# Fitting an antibody to the Vps36 GLUE domain

Let us begin with the surface the binder covered: a patch of beta strands and adjoining loops on the N-terminal GLUE domain of zebrafish vacuolar protein-sorting-associated protein 36. All the structures and binding outcomes that follow were computed, and none was measured.

The target sequence was: MDRFMWTNGLLEMNETLVIQQRGVRLYDGEDKAKLDVGGVVLSTHRLLWRDQKNHECCICIPLSQVIFFEEQAAGIGKSAKIVIHLHP

The binder, an antibody Fv, started as: VH: QVQLVESGGGVVRPGRSLRLSCAASGFTFSDYYMNWVRQAPGKGLEWVAYINDEGSTKYYRDSVKGRFTISRDDSKNTLYLQMNSLRTEDTAVYYCARESLEGGPGGGLEYFIDVWGLGTTVTVSS VL: DIVMTQSPLSLSVTPGEPASISCRSSQSLLDNSLFQDLDWYLQKPGHSPQLLIYLVSKRASGVPDRFSGSGSGTEYTLKISRVEAEDVGVYYCMQSMKVPFTFGQGTKLEIK

Here is the predicted structure of the unmutated complex.
């Protein structure tokens, strides 16, 4: 959770929705089981994630913190995932 | 075939404890979120508790917090509900319910309770 | 807690005629977010509940197309285009957006 900011999920006045995807599980690096399934929103400013089972749980990452992302293939007992690399 | 069979219900006095079990078969139990839902005699459905697939996240309705504990043992394909300090208002049929998590047309995961058990009856009487 | 209110609480329908059941939430299930986790269940007499509709309008596997769901925000509707004898039972809506998850009080459907 160190890199995530809590948010109420409201977009700012100059912030526009780009794309959304429900049903995404989020992990914080080493803490594989920290977060459940949620909805991801990409806006002009941020990546947001909201817990699908508890809508008061919403976090975000400013796009300025993203270096790149990569796709990891599924391992035994694991789903495929997108790894988002952030600035230190 | 997908099946959920609850057991462990019975008649007990207030203040006592019961442990409900739900034996799952016909699917990979460890992939699914699980719920307990109850129905008092002649009443509607009432959600009780929820546990995620890893057992790391648990939620309870307020009236059972601190008294009930949901748990799972994936090696035994079994969901549990430990019910302590039982009250007369806990009298109900208790259903084990599987929450499916599947990819939809948009590629994301969608939650919905799709399979219900047969139910086990808990009666708390003075 | 989000209170789910169904109407009517009881419904008597002639076979072949349509039926409509409404479900209202005490707060928007569309809350500034993008998700509406509103499901419908049928509990036939003497049976466990079964899923009919999830995510407002998606039919569960094996559910006939005479069942349809609609709605947004605080107002949701389940429709049966032609009621059949096998449709008797109690219908429940449920929200699973916010803990505690909550059901409507139920609508009993009977054949007349």
């Amino acid at each position: 959770m160190d890199r995530f900011m809590w948010t109420n999920g409201l977009l700012e006045m100059n912030e526009t929705l780009v794309i959304q995807q429900r049903g995404v599980r989020l992990y914080d690096g080493e803490d594989k089981a920290k977060l459940d399934v949620g909805g991801v929103v990409l806006s002009t400013h941020r990546l947001l994630w909201r817990d699908q089972k508890n809508h008061e749980c919403c976090i975000c990452i400013p796009l300025s913190q993203v270096i790149f992302f990569e796709e990891q293939a599924a391992g035994i007992g694991k789903s495929a995932k997108i790894v988002i690399h952030l600035h230190p | 075939q997908v099946q959920l069979v609850e057991s462990g219900g019975g008649v007990v006095r207030p203040g006592r404890s019961l442990r409900l079990s739900c034996a799952a078969s016909g699917f990979t139990f460890s992939d699914y979120y699980m719920n307990w839902v109850r129905q008092a005699p002649g009443k509607g459905l009432e959600w009780v508790a929820y546990i995620n697939d890893e057992g790391s996240t648990k939620y309870y309705r307020d009236s059972v917090k601190g008294r009930f504990t949901i748990s799972r043992d994936d090696s035994k394909n079994t969901l549990y509900l430990q019910m302590n300090s039982l009250r007369t208002e806990d009298t109900a049929v208790y259903y084990c319910a599987r929450e499916s998590l599947e990819g939809g047309p948009g590629g994301g995961l969608e939650y919905f309770i799709d399979v219900w058990g047969l139910g086990t009856t808990v009666t708390v009487s003075s | 807690d989000i209170v789910m209110t169904q109407s009517p609480l009881s419904l008597s329908v002639t076979p072949g005629e349509p039926a409509s059941i409404s479900c209202r939430s005490s707060q928007s299930l569309l809350d500034n977010s993008l998700f509406q986790d509103l499901d419908w269940y049928l509990q036939k007499p003497g049976h466990s509940p079964q899923l009919l509709i999830y995510l407002v309008s998606k039919r569960a596997s094996g559910v006939p197309d005479r069942f349809s769901g609609s709605g947004s925000g605080t107002e949701y509707t389940l429709k049966i285009s032609r009621v059949e004898a096998e449709d008797v039972g109690v219908y429940y809506c449920m929200q699973s957006m916010k803990v505690p998850f909550t059901f409507g009080q139920g609508t009993k459907l009977e054949i007349k």

Residues were numbered sequentially along each chain, not by an antibody convention. Each candidate was built on the best design so far, which I will call the reference. The first reference was the starting design, whose position on the target was uncertain.

## Candidate 1

Two substitutions came in heavy-chain CDR-H3: glycine 107 to asparagine and leucine 109 to threonine. Predicted binding trailed that of the reference. Neither design could be placed reliably on the target, so contacts offered no explanation. The starting design stayed.

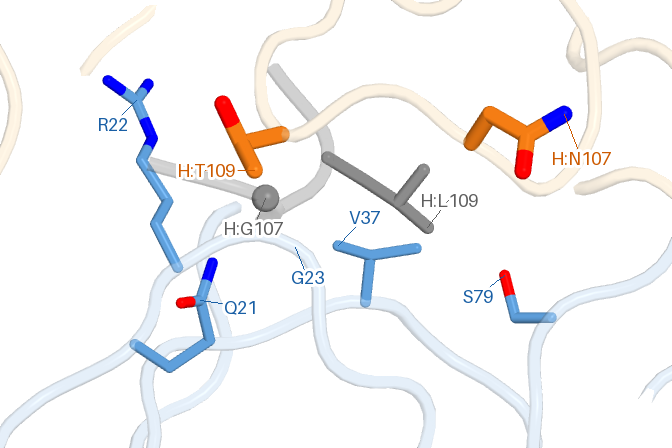
Heavy-chain glycine 107 to asparagine and leucine 109 to threonine, with old side chains gray, new ones orange, and target Gln21, Arg22, Gly23 and Val37 blue. In every panel, a dashed line is a polar contact in that particular model; the text counts only contacts that most of the models share.

## Candidate 2

With heavy-chain glutamate 54 to tyrosine and tyrosine 111 to methionine, modelled engagement of the target intensified slightly. A credible arrangement emerged, with heavy-chain Met111 resting against target Val37, Gln52 and Lys53, and heavy-chain Tyr54, in CDR-H2, grazing target Arg25 and Tyr27. Flexible methionine may have suited the valine and the lysine's hydrocarbon stem, though neither substitution was tested alone. Both were carried forward.

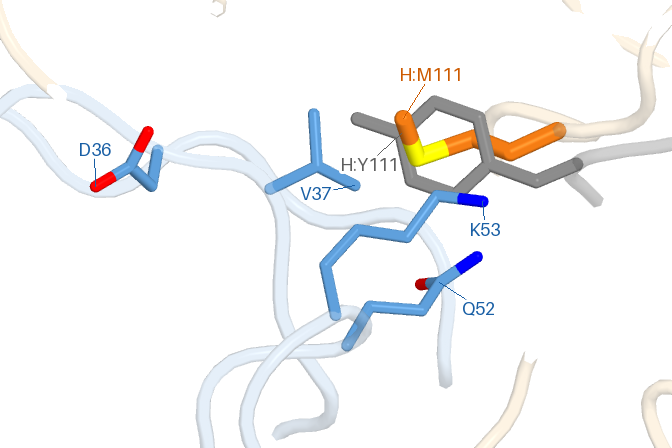
Heavy-chain tyrosine 111 to methionine, with target Asp36, Val37, Gln52 and Lys53.

## Candidate 3

Next came heavy-chain tyrosine 54 to aspartate and glycine 106 to threonine, with light-chain leucine 34 to glycine. In the calculations, the combination appeared to compromise binding. Previously, light-chain Leu34 in CDR-L1 had leaned on target Gln20, while both heavy-chain positions made only glancing contacts. The candidate had no dependable placement, leaving the cause open, and was dropped.

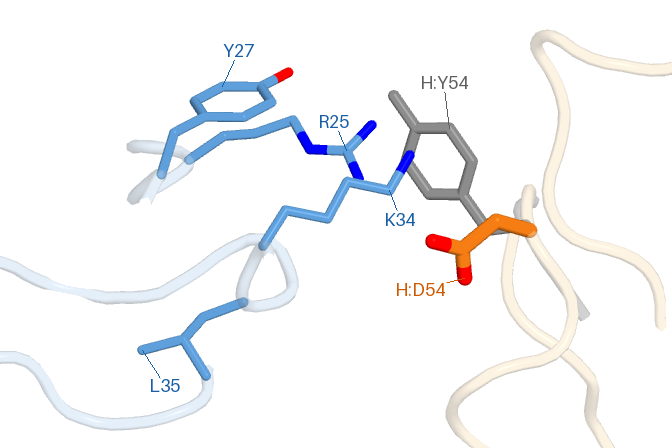
Heavy-chain tyrosine 54 to aspartate, with target Arg25, Tyr27, Lys34 and Leu35.

## Candidate 4

The candidate with heavy-chain tyrosine 59 to glutamine and light-chain aspartate 37 to tyrosine was expected to bind less avidly than the reference. Heavy-chain Tyr59 had hydrogen-bonded to target Asn54, and light-chain Asp37 had formed a salt bridge with target Arg22. Removing that negative charge plausibly hurt, but the new structure was too uncertain to tell. The reference stood.

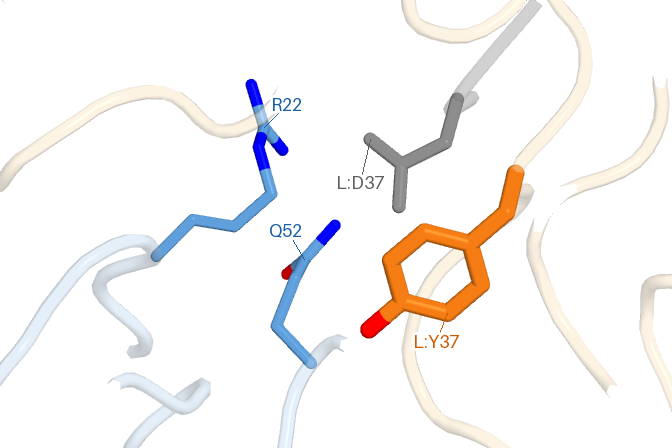
Light-chain aspartate 37 to tyrosine, with target Arg22 and Gln52.

## Candidate 5

Heavy-chain threonine 57 to valine and tyrosine 59 to histidine accompanied light-chain asparagine 32 to glutamine and leucine 34 to serine. Predicted affinity was retained at about the reference level. Heavy-chain Thr57 had hydrogen-bonded to target Asp36, which a valine side chain cannot do, and both light-chain residues had touched target Gln20. With the new placement unresolved, contacts could not explain the tie. Nothing was kept.

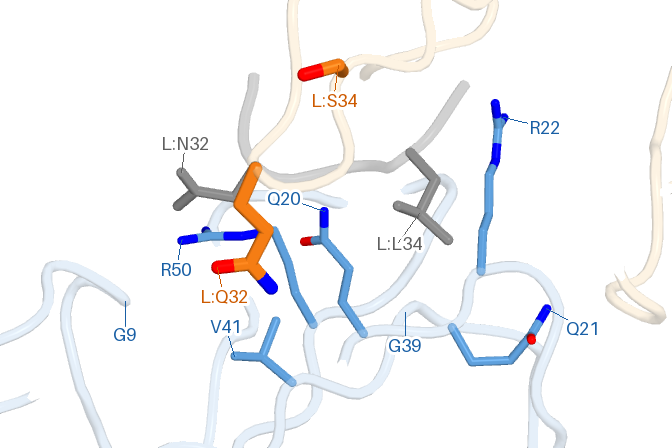
Light-chain asparagine 32 to glutamine and leucine 34 to serine, with target Gln20, Arg22 and Arg50.

## Candidate 6

Heavy-chain glycine 106 to threonine was paired with light-chain serine 33 to phenylalanine. Against the target, this candidate was predicted to perform better than the reference.

Light-chain Ser33 had made no lasting contact. Phe33 settled against target Gly39, Val40, Val41, Leu48, Trp49, Arg50 and Cys58, a largely nonpolar stretch of strands well suited to an aromatic ring. Nearby, light-chain Asp31 gained a salt bridge to target Arg50. Heavy-chain Thr106, meanwhile, hydrogen-bonded to target Gln21, which glycine had only brushed. Either substitution could have contributed, and both entered the reference.

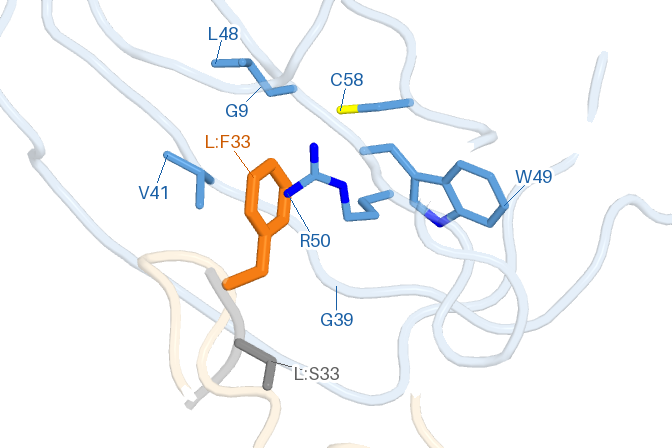
Light-chain serine 33 to phenylalanine, with target Gly39, Val41, Leu48, Trp49, Arg50 and Cys58.

## Candidate 7

After heavy-chain tyrosine 54 to aspartate and light-chain valine 99 to isoleucine, computed binding resembled that of the reference. Heavy-chain position 54 traded a hydrogen bond with target Lys34 for a salt bridge. However, light-chain position 99 lost its backbone hydrogen bond with target Lys53, and heavy-chain Thr57 and Tyr59 lost their bonds to target Asp36 and Asn54. Gains and losses may have cancelled. The reference was unchanged.

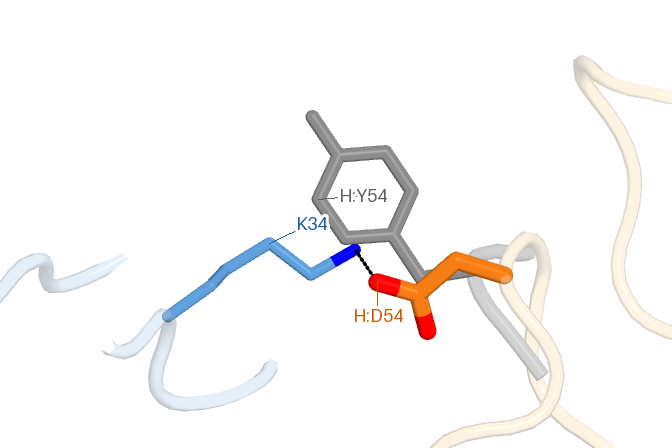
Heavy-chain tyrosine 54 to aspartate, with target Lys34.

## Candidate 8

With light-chain phenylalanine 33 to serine and lysine 98 to arginine, modelled engagement waned. Light-chain Ser33 hydrogen-bonded to target Arg22 instead of covering the nonpolar patch. Light-chain Arg98 merely skimmed target Lys53, whereas the lysine had lain against target Glu56. The salt bridge to target Arg50 also disappeared. Losing the ring seemed the likelier cause, though it was not isolated. Both substitutions were discarded.

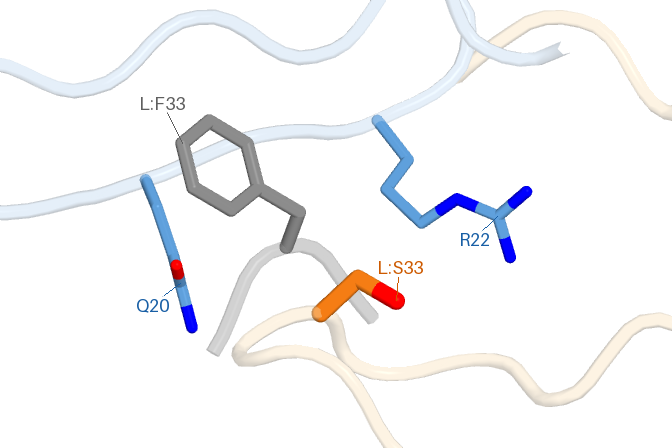
Light-chain phenylalanine 33 to serine, with target Gln20 and Arg22 and the old binder overlaid on the new pose.

## Candidate 9

Here heavy-chain threonine 57 to serine and methionine 111 to glutamine joined light-chain leucine 34 to glycine and lysine 98 to asparagine. In the calculations, they appeared to boost binding slightly.

Heavy-chain Gln111 kept methionine's contacts with target Val37 and Lys53, while adding a hydrogen bond to target Gln52 and another, through its backbone, to Lys53. An amide of similar reach may have fitted this partly polar site better. Light-chain Asn98 bonded to the backbone of target His55, and heavy-chain Ser57 preserved the bond to target Asp36. Against that, light-chain Gly34 gave up leucine's contacts, and the salt bridge to target Arg50 lapsed. This became the reference.

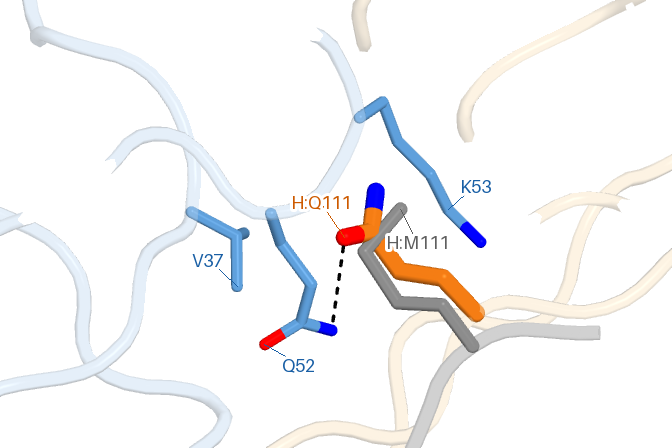
Heavy-chain methionine 111 to glutamine, with target Val37, Gln52 and Lys53.

## Candidate 10

The candidate carrying heavy-chain glutamine 111 to tryptophan and light-chain phenylalanine 101 to aspartate was expected to bind less avidly than the reference. Heavy-chain Trp111 reached target Arg22 and Gly23 but let go of Lys53, while heavy-chain Leu109 lost contact with target Arg25 and Val37. In CDR-L3, light-chain Asp101 replaced ring contact with target Lys53 by a salt bridge. Perhaps the bulky indole disturbed its neighbours more than the new charge pair could repay. Neither was kept.

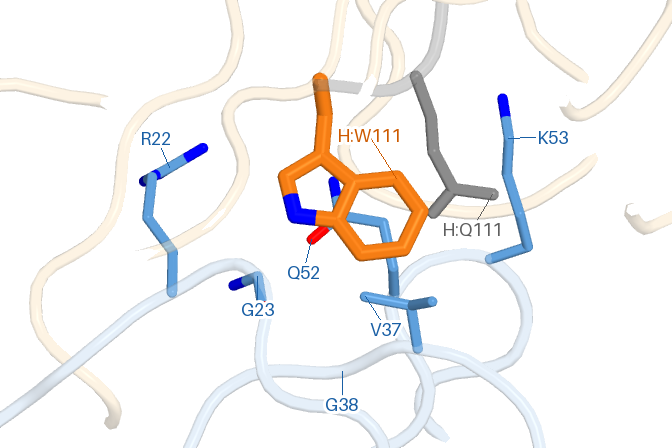
Heavy-chain glutamine 111 to tryptophan, with target Arg22, Gly23, Val37, Gln52 and Lys53.

## Candidate 11

Heavy-chain tyrosine 54 to aspartate and glutamate 110 to aspartate came with light-chain methionine 97 to asparagine and valine 99 to isoleucine. Predicted affinity improved over the reference.

Heavy-chain Glu110 had scarcely met target Arg22, but the shorter Asp110 formed a salt bridge with it. Heavy-chain Asp54 paired with target Lys34, and light-chain Asp31 regained target Arg50. Both substituted light-chain positions kept their backbone hydrogen bonds. Recall that the substitutions at 54 and 99 were neutral together in candidate 7. That pointed toward the other two, or toward the changed surroundings. All four were carried forward.

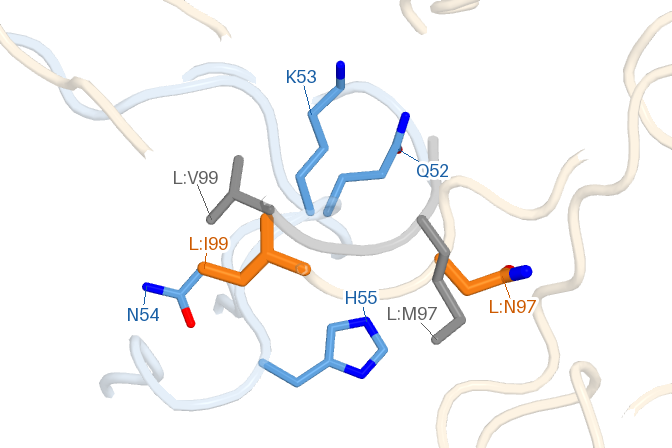
Light-chain methionine 97 to asparagine and valine 99 to isoleucine, with target Gln52, Lys53, Asn54 and His55.

## Candidate 12

This candidate combined heavy-chain glutamate 99 to aspartate and glycine 103 to proline with light-chain lysine 58 to asparagine. Against the target, it was predicted to perform slightly better than the reference. Shortening heavy-chain residue 99 broke its salt bridge to target Lys53, although heavy-chain Gln111 recovered a backbone hydrogen bond to that lysine. None of the new residues touched the target consistently, so contacts explained little. Proline might have stiffened CDR-H3. This became the reference.

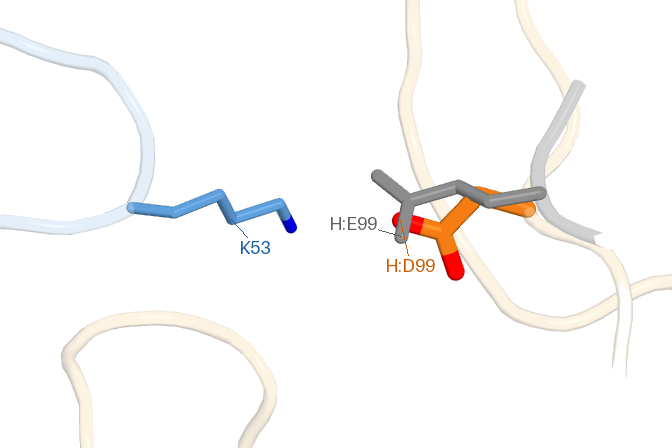
Heavy-chain glutamate 99 to aspartate, with target Lys53.

## Candidate 13

Four light-chain substitutions followed: asparagine 32 to arginine, phenylalanine 33 to valine, serine 96 to aspartate and phenylalanine 101 to tyrosine. Computed binding fell behind that of the reference.

Light-chain Val33 met target Gln20 and Arg22 rather than the nonpolar patch. Light-chain Arg32 brought positive charge close to target Arg50, which lost its salt bridge. The smaller side chain and the repulsion may have outweighed a salt bridge from light-chain Asp96 to target Lys53 and a hydrogen bond from light-chain Tyr101 to that lysine's backbone. The reference stood.

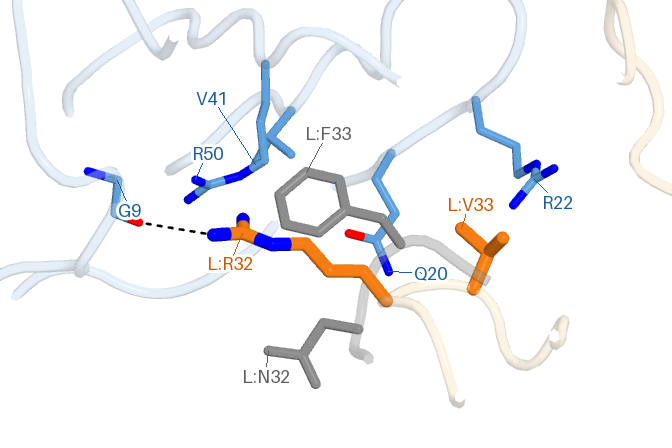
Light-chain phenylalanine 33 to valine and asparagine 32 to arginine, with target Gln20, Arg22, Val41 and Arg50 and the old binder overlaid on the new pose.

## Candidate 14

With heavy-chain glutamine 111 to methionine and light-chain phenylalanine 33 to leucine, modelled engagement weakened. Heavy-chain Met111 lacked the hydrogen bond to target Gln52. Light-chain Leu33 touched target Gln20, Arg22 and Gly39 but missed most of the ring's former patch, suggesting that hydrophobicity alone was insufficient there. The two effects could not be separated, and both substitutions were dropped.

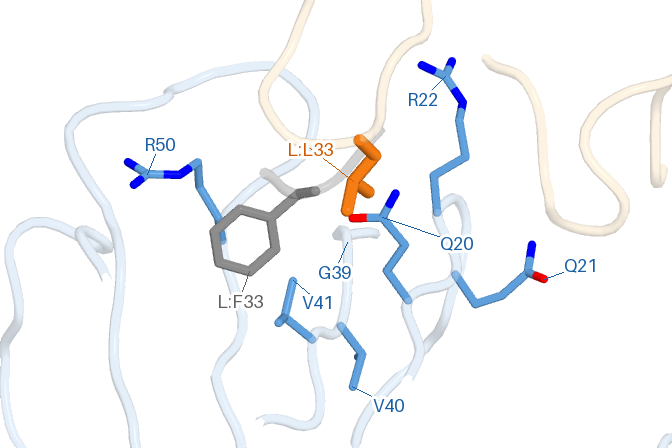
Light-chain phenylalanine 33 to leucine, with target Gln20, Arg22, Gly39, Val41 and Arg50.

## Candidate 15

Light-chain phenylalanine 35 to serine and asparagine 97 to tryptophan together appeared neutral for predicted binding. Light-chain Phe35 had spanned target Arg22, Gly39, Arg50, Asp51, Gln52 and His55, of which serine retained only Arg22. Light-chain Trp97, however, kept its backbone bond to target His55 and now lay against that residue, perhaps compensating. The reference was retained.

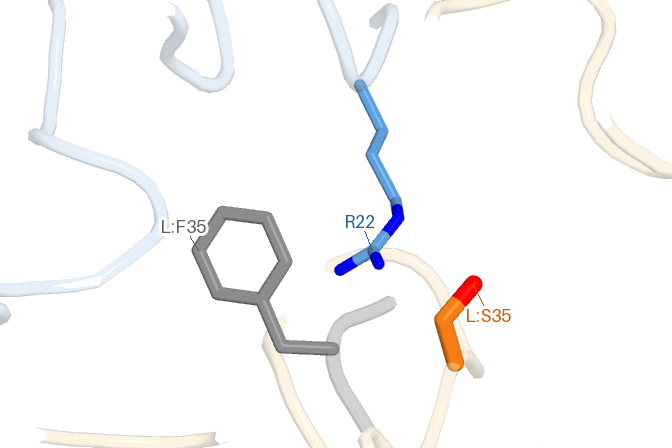
Light-chain phenylalanine 35 to serine, with target Arg22 and the old binder overlaid on the new pose.

## What the predictions favored

The best design was candidate 12, which built on candidates 2, 6, 9 and 11. Its predicted binding was far better than the starting design's, with moderate confidence in the modelled interface.

Its sequence was: VH: QVQLVESGGGVVRPGRSLRLSCAASGFTFSDYYMNWVRQAPGKGLEWVAYINDDGSSKYYRDSVKGRFTISRDDSKNTLYLQMNSLRTEDTAVYYCARDSLEPGPTGGLDQFIDVWGLGTTVTVSS VL: DIVMTQSPLSLSVTPGEPASISCRSSQSLLDNFGFQDLDWYLQKPGHSPQLLIYLVSNRASGVPDRFSGSGSGTEYTLKISRVEAEDVGVYYCMQSNNIPFTFGQGTKLEIK

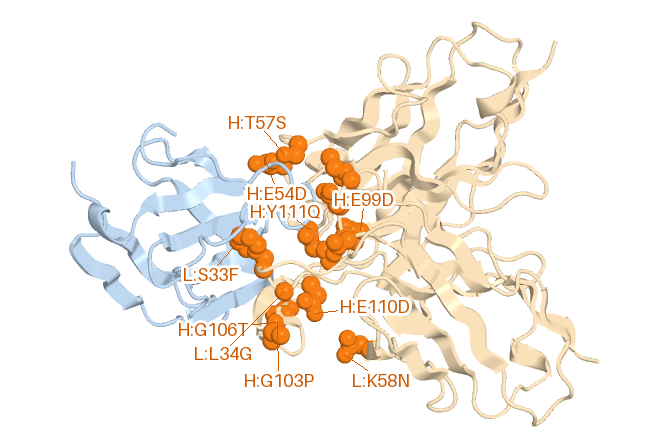
The final complex, with the target pale blue, the binder pale orange and side chains that differed from the start as orange spheres.

So what did this target want? The predictions favored phenylalanine at light-chain 33, over the nonpolar patch around target Val41 and Leu48. They also favored aspartates facing basic residues: light-chain Asp31 at target Arg50, light-chain Asp37 at target Arg22 and Lys53, heavy-chain Asp110 at target Arg22, and heavy-chain Asp53 at target Arg25.

Along the target loop from Gln52 to His55, they favored hydrogen bonding, from glutamine at heavy-chain 111 and from light-chain residues 96 to 99, often through backbone atoms. Heavy-chain Tyr33, Asn52 and Ser57 supplied polar partners for target Asp36, while heavy-chain Leu109 covered target Gly23, Arg25 and Val37.

The predictions argued against serine, valine or leucine at light-chain 33, tryptophan at heavy-chain 111, positive charge beside target Arg50, and removing light-chain Asp37. Because substitutions always came in groups, each of these preferences remained an inference.